Student: The target is protein RibT, with the sequence: MLIRYKKSYEKIAMGLLSFVPSEKEIKVLLQTIRKYEEDEKWQLFLWKNGDDIIGVVGIHFKNDHEAEIEHISVNPSYRAQGVGRAIILALGTALGEDVRVVPSAAIKSYFENCFREEEKETKD

The starting minibinder is: QPSFFEILEEFGGNPEELEKLIEELMKEFERDAENNPSAAIYYFYLLMRLFEEYLKLEEEEEQ

Co-folded model of the target and the binder:
Amino acid sequence: MLIRYKKSYEKIAMGLLSFVPSEKEIKVLLQTIRKYEEDEKWQLFLWKNGDDIIGVVGIHFKNDHEAEIEHISVNPSYRAQGVGRAIILALGTALGEDVRVVPSAAIKSYFENCFREEEKETKD
Amino acid sequence: QPSFFEILEEFGGNPEELEKLIEELMKEFERDAENNPSAAIYYFYLLMRLFEEYLKLEEEEEQ
């Protein structure tokens, strides 16, 4: 289930974002979180599985009709179970038909892997 | 595996040393996420606790 980020989720959001290659320095990670908190064009969501929060997705609205995925991560224990794909599909539903969801350059490989099937690559 | 409390005792609340530990754990976490998922879960829990401590120390220094 996709839920909006709130300040009360700061620690788990930082933990999940720390898997993203650009977020490997704590000061950069804090700047990223603050951007999602302070800039309405940047929205952060969490993926809840039962009582556990196991994923994170961050978007940047390029305009009223296009949201670019800038960050996405899944808890390592839940990888290869289609969670990344489920997050992206749920994001599309939540944003509605008028908003196109696209990967950023940094996310493009991850995004494509979420929708590849029956190949040599590990399922996500 | 050292506990969170053992780690805090060793660092004595020095924010610069805590920063370095967090960043080293992030690297190990990435390395172990694919190769040892059980260790990765433990490191993830530990990182969340260390982030909380880091945020407390940073708040105290803003005075």

Tutor: All structures and binding outcomes here are computed predictions, not assay results.

Student: Is a mutant with E19K, E23F and F29D beneficial, detrimental or neutral?

Tutor: Neutral, by prediction. Neither version settles convincingly on RibT, so there are no contacts to compare. The starting design remains the parent sequence.

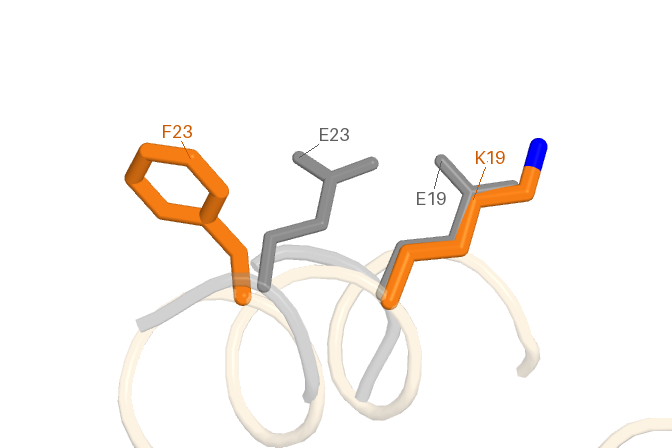
E23F and E19K, with old side chains gray and new ones orange; no target residue, otherwise blue, is near enough to draw. These views use one predicted model apiece and draw its polar contacts as dashes; a bond that most other predictions lack is treated as absent in the text.

Student: How is binding affected by M26R, A40G and I41R?

Tutor: Very positively, in the model. A credible complex appears. The binder's Arg26, in helix 2, lies against target Ser18, Phe19 and Lys24, hydrogen-bonding to the Ser18 and Lys24 backbones. In helix 3, Arg41 forms a salt bridge with target Asp52, and Gly40 grazes target Ser77. No single replacement can take the credit, and all three enter the parent sequence.

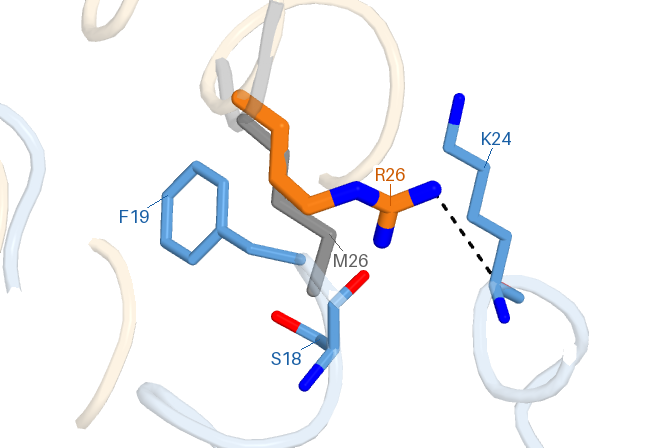
M26R beside target Ser18, Phe19 and Lys24.

Student: How would F29Y with E30I change engagement with the target?

Tutor: It weakens predicted engagement. Tyr29 keeps phenylalanine's contacts with target Phe19 and Pro76 and adds hydrogen bonds to Asn75 and Ser77. But Ile30 retains only Phe19, giving up glutamate's contact with Pro76 and its salt bridge to target Arg79. Those losses may outweigh the new bonds.

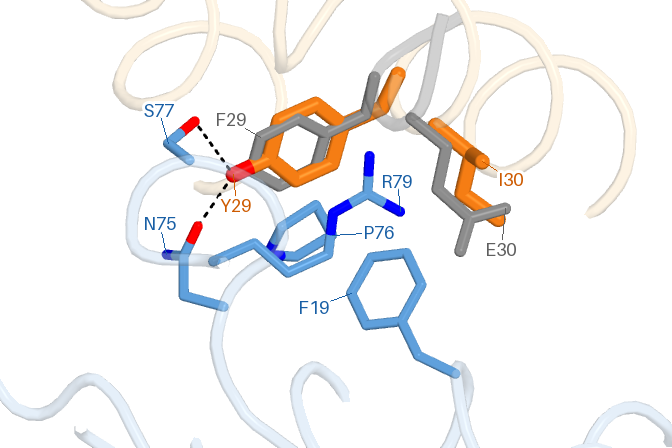
F29Y and E30I with target Phe19, Asn75, Pro76, Ser77 and Arg79.

Student: Is L47N an upgrade or a downgrade?

Tutor: A steep predicted downgrade. The binder's Leu47, in helix 3, rests on target Gly15 and Phe19, and with asparagine no reliable complex forms. A polar amide probably suits that greasy surface poorly.

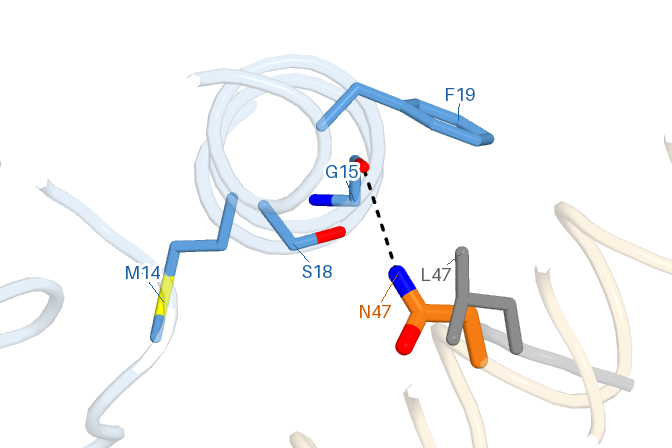
L47N near target Met14, Gly15, Ser18 and Phe19.

Student: Is the R26L, F29L mutant worse at binding than the parent sequence?

Tutor: Yes, it is predicted to be far worse, with no dependable placement. Leucine cannot make Arg26's hydrogen bonds to the target backbone, a plausible cause, though Phe29's packing against target Phe19 and Pro76 is altered too.

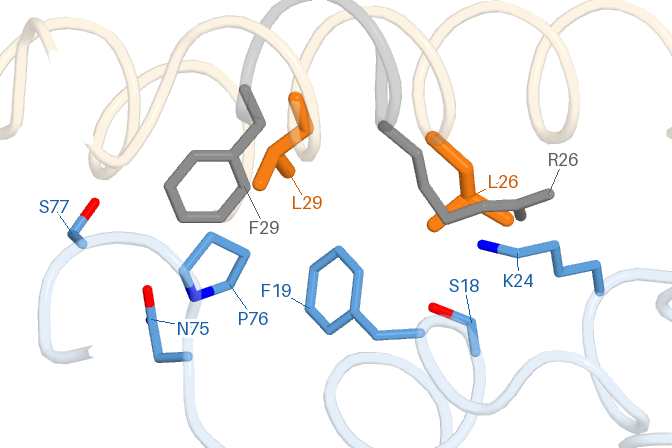
R26L and F29L with target Ser18, Phe19, Lys24, Asn75, Pro76 and Ser77.

Student: Briefly: R41H plus Y54F, and binding?

Tutor: No real effect is predicted, so the parent sequence stands. His41 only brushes target Asp52 and Tyr78, losing the salt bridge, while Phe54 covers target Ile26 and Leu30 as tyrosine does. Both the bridge and the hydroxyl seem dispensable.

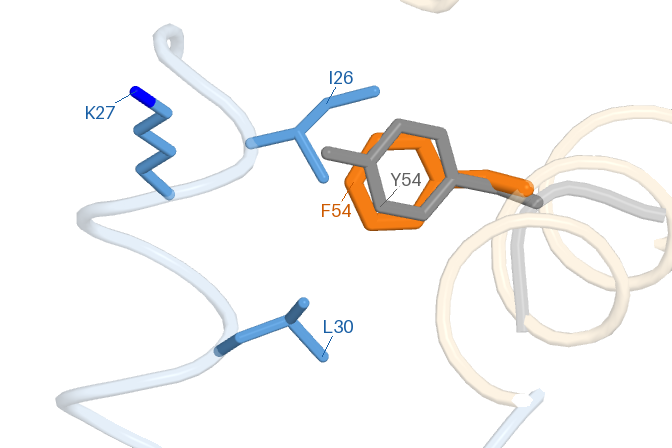
Y54F beside target Ile26, Lys27 and Leu30.

Student: Which label fits E19V with E58W: beneficial, detrimental or neutral?

Tutor: Detrimental, as modelled. The binder's Glu19 lies against target Ile26 and hydrogen-bonds to its backbone, whereas valine hardly reaches it. Trp58 settles on target Lys27 and Leu30, where glutamate only skims Leu30, but the added contact brings no net gain.

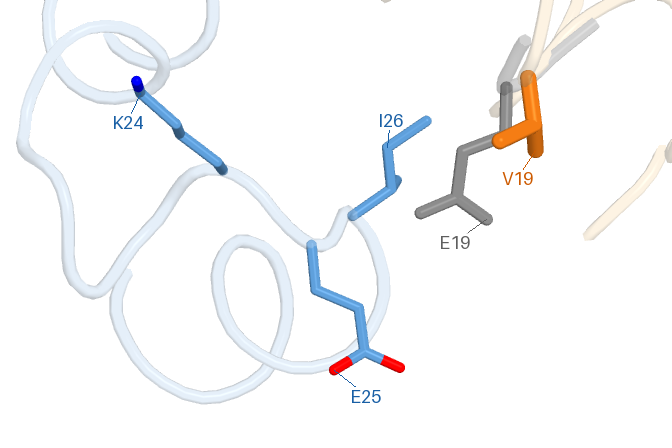
E19V near target Lys24, Glu25 and Ile26.

Student: How do E19D, I22N and F51L affect binding?

Tutor: Very negatively: the predicted complex becomes unreliable. The binder's Phe51 nestles among target Met14, Gly15, Ser18, Ile26 and Leu29, a space leucine may underfill. Shortening Glu19 and making Ile22 polar, both beside target Ile26, could also contribute.

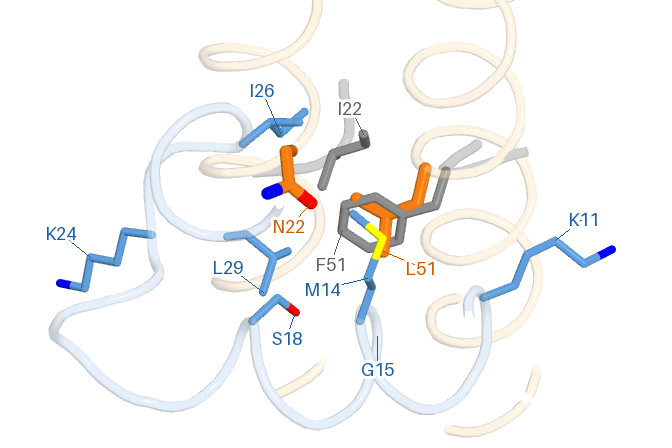
F51L and I22N with target Lys11, Met14, Gly15, Ser18, Lys24, Ile26 and Leu29.

Student: What would E19A, G40R and F51Y do to engagement?

Tutor: They greatly weaken it in the prediction, leaving no trustworthy arrangement. Ala19 cannot make glutamate's hydrogen bond, Arg40 adds bulk beside target Ser77, and Tyr51 brings a hydroxyl to a largely nonpolar site. Any of these could be responsible.

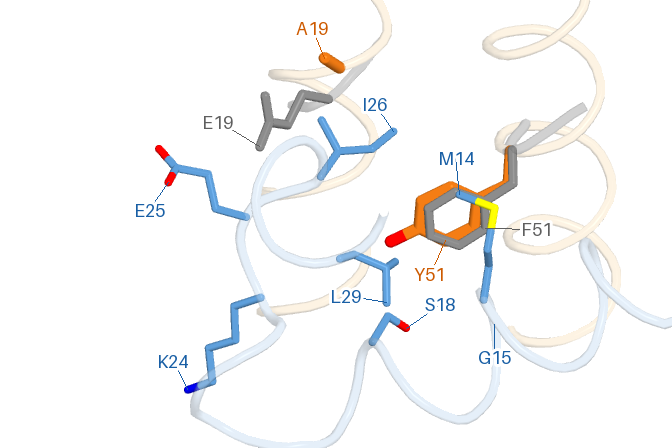
F51Y and E19A with target Met14, Gly15, Ser18, Lys24, Glu25, Ile26 and Leu29.

Student: Upgrade or downgrade for F29V with E61A?

Tutor: A predicted upgrade, and the new parent sequence. Val29 keeps the contacts with target Phe19 and Pro76, while position 61 makes no lasting contact either way. The binder's Phe44 gains target Phe19 and Asn75, and Arg41 trades its salt bridge for packing against target Tyr78. Arg26's bond to target Ser18 and Leu47's contact with target Gly15 disappear. The smaller valine may let the interface resettle, but its effect is not isolated.

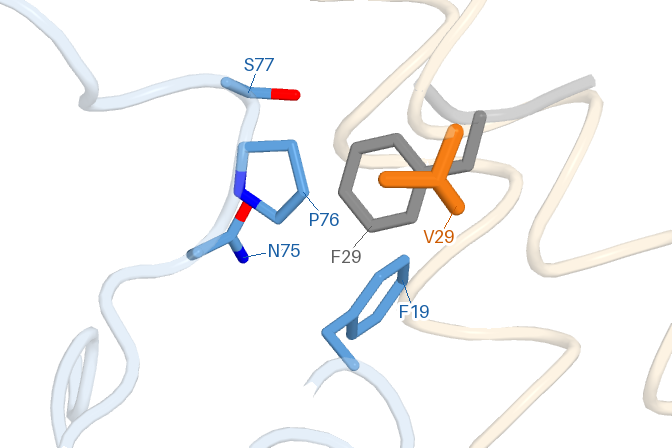
F29V with target Phe19, Asn75, Pro76 and Ser77.

Student: Does the A33S, P37F mutant bind worse than the parent sequence?

Tutor: Yes, much worse by prediction, with no convincing docked position. The binder's Ala33 sits against target Pro76, and Pro37 lightly touches target Ser77. Added polarity at the first or bulk at the second might spoil the fit.

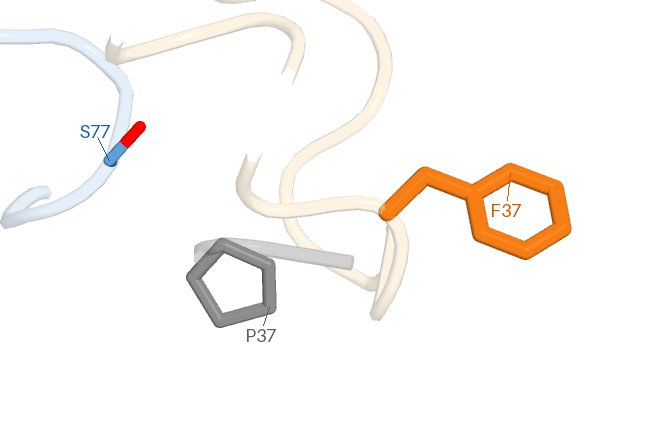
P37F near target Ser77, with the mutant overlaid on the earlier pose.

Student: In brief, F11I, V29K and P37K, and binding?

Tutor: They severely impair predicted binding, and the placement becomes uncertain. Lys29 puts a charge where valine meets target Phe19 and Pro76, a likely mismatch. Pro37 is replaced too, however, and Phe11 in helix 1, which has no stable target contact, could matter for folding.

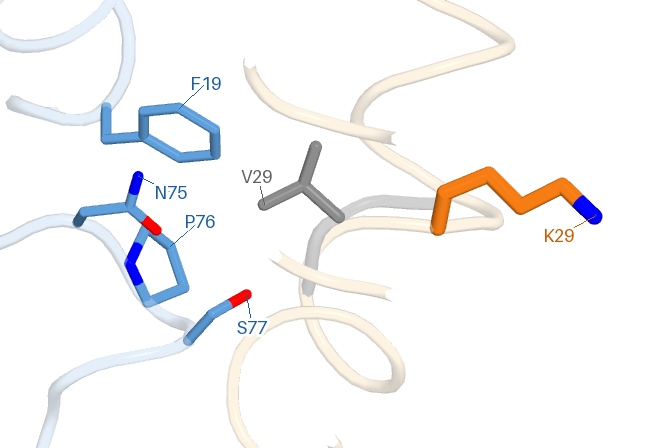
V29K with target Phe19, Asn75, Pro76 and Ser77, overlaid on the earlier pose.

Student: Beneficial, detrimental or neutral for M48V?

Tutor: Beneficial, in the model, so Val48 joins the parent sequence. Methionine here in helix 3 contacts target Ile12, while valine contacts both Ile12 and Lys11. A compact, branched side chain may fit this spot more snugly, even though the binder's Glu30 loses touch with target Pro76.

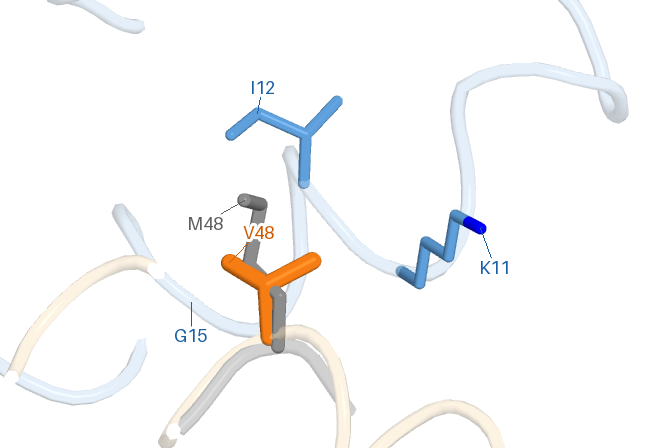
M48V beside target Lys11, Ile12 and Gly15.

Student: How is binding affected by S3T, E23N and P37K?

Tutor: Negatively, the prediction says. Position 3 stays off the interface, Asn23 just reaches target Lys24, and Lys37 loses proline's light touch on target Ser77. The binder's Arg26 shifts its backbone bond from target Lys24 to Ser18, and Tyr54 leaves target Leu30, suggesting a shifted fit.

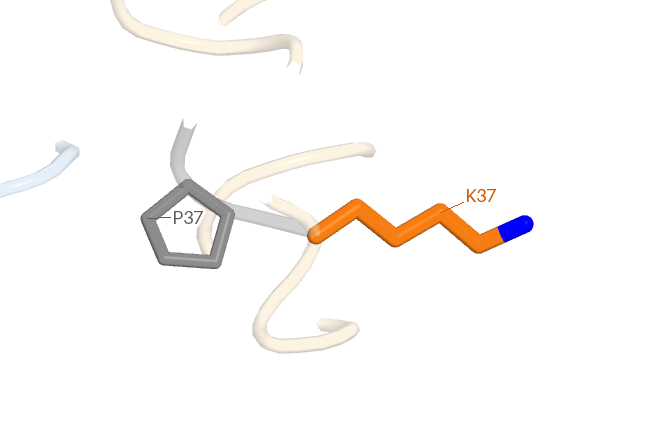
P37K, with no target residue near enough to draw.

Student: How would P15I, P37K and Y45G change engagement?

Tutor: They weaken modelled engagement. Positions 15 and 45 hold no persistent target contact before or after, and Lys37 only grazes target Ser77 and Gln81. The binder's Ile22 gains packing on target Ile26, but Glu19 loses its hydrogen bond there, and Tyr54 again leaves target Leu30.

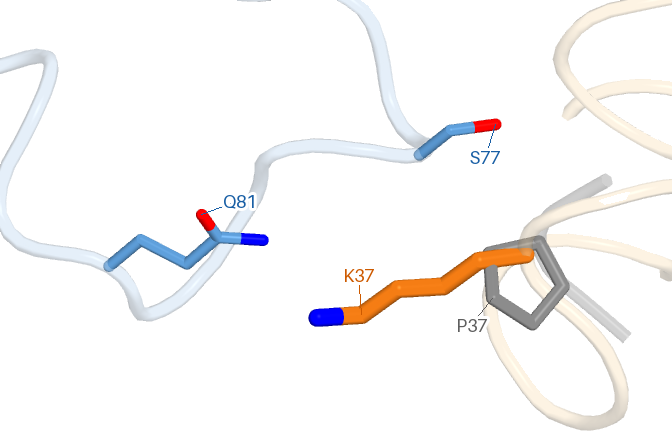
P37K near target Ser77 and Gln81.

Student: Is P37K alone an upgrade or a downgrade?

Tutor: A large predicted downgrade. Lys37 leaves target Ser77, and the Glu19 bond and the Tyr54 contact with target Leu30 both go, despite new hydrogen bonds to target Ser18, Tyr78 and Asp52. Since proline scarcely touches RibT, it may instead shape the start of helix 3. The contacts do not explain why lysine costs less in the two preceding mutants.

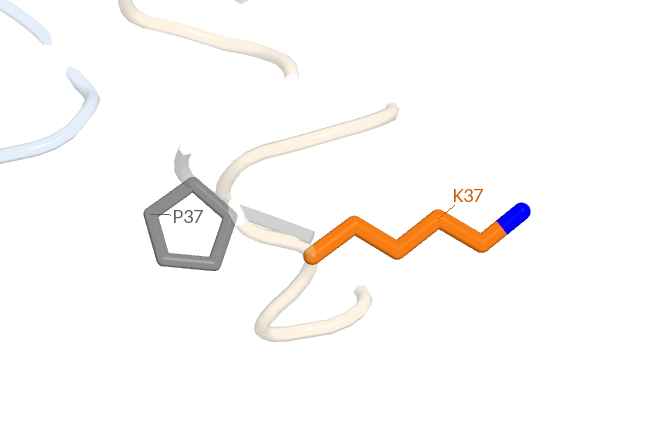
P37K alone, with no target residue close enough to show.

Student: Is the P15I, E23N, Y45G mutant worse than the parent sequence?

Tutor: No, it is predicted to be about equivalent, and is not kept. Positions 15 and 45 remain off the interface, and Asn23 brushes target Lys24. This points to Lys37 as the likely trouble in the earlier combinations. Glu19's hydrogen bond is lost here too, so it seems inessential.

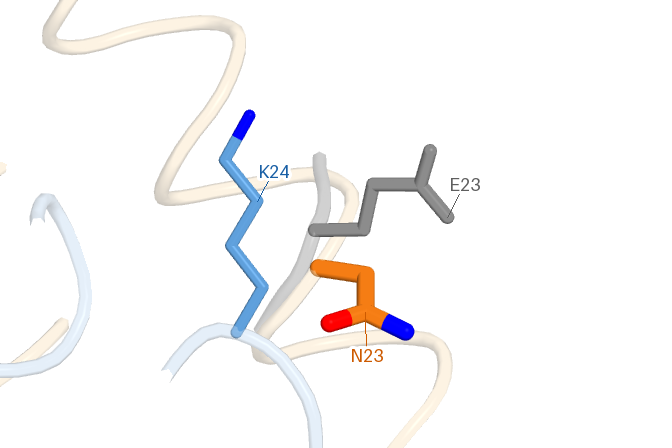
E23N beside target Lys24.

Student: Briefly: E58L and binding?

Tutor: Essentially no predicted effect. Leu58 skims target Leu30, where glutamate now has no steady contact, and the binder's Glu30 regains target Pro76. These small gains apparently add little, and the parent sequence stays.

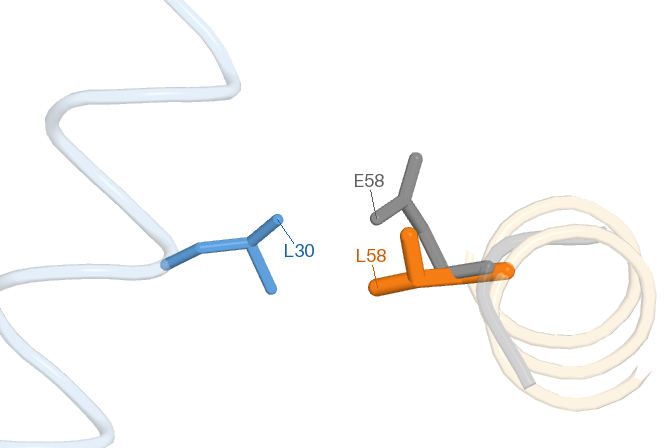
E58L near target Leu30.

Student: Which design comes out best overall?

Tutor: The one carrying M26R, F29V, A40G, I41R, M48V and E61A, with a confidently modelled interface and far better predicted binding than the start: QPSFFEILEEFGGNPEELEKLIEELRKEVERDAENNPSAGRYYFYLLVRLFEEYLKLEEEAEQ

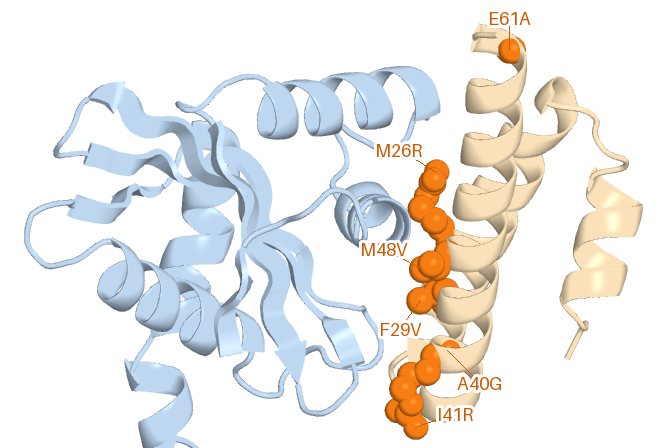
The final complex, with the target pale blue, the binder pale orange and side chains that differ from the start as orange spheres.

Student: What does RibT want from a binder?

Tutor: The predictions favor a mostly nonpolar face on helix 3. Phe44 covers target Ile12, Gly15, Leu16, Phe19 and Asn75, while Phe51 sits among Met14, Gly15, Ser18, Ile26 and Leu29. Between them, position 47 favors leucine against target Phe19, and position 48 compact valine against Lys11 and Ile12. An aromatic ring at 54 meets target Ile26 and Leu30, Leu55 meets Glu10, Lys11 and Met14, and Glu52 pairs with Lys11.

On helix 2, they favor small nonpolar Val29 and Ala33 against target Pro76, with Val29 and Glu30 also touching Phe19. Arg26 supplies a long side chain that reaches the target's Lys24 backbone, and Glu19 meets target Ile26. Near target Ser77 and Tyr78, the favored binder residues are Pro37, Gly40 and Arg41, though histidine seems tolerable at 41.

The clearest things to avoid are asparagine at 47 and lysine at 37. Replacing Arg26 or Phe51, or placing a charge at 29, also looks risky, although that evidence comes only from combined replacements. Extra hydrogen bonds, or added contact at 58, do not guarantee better predicted binding.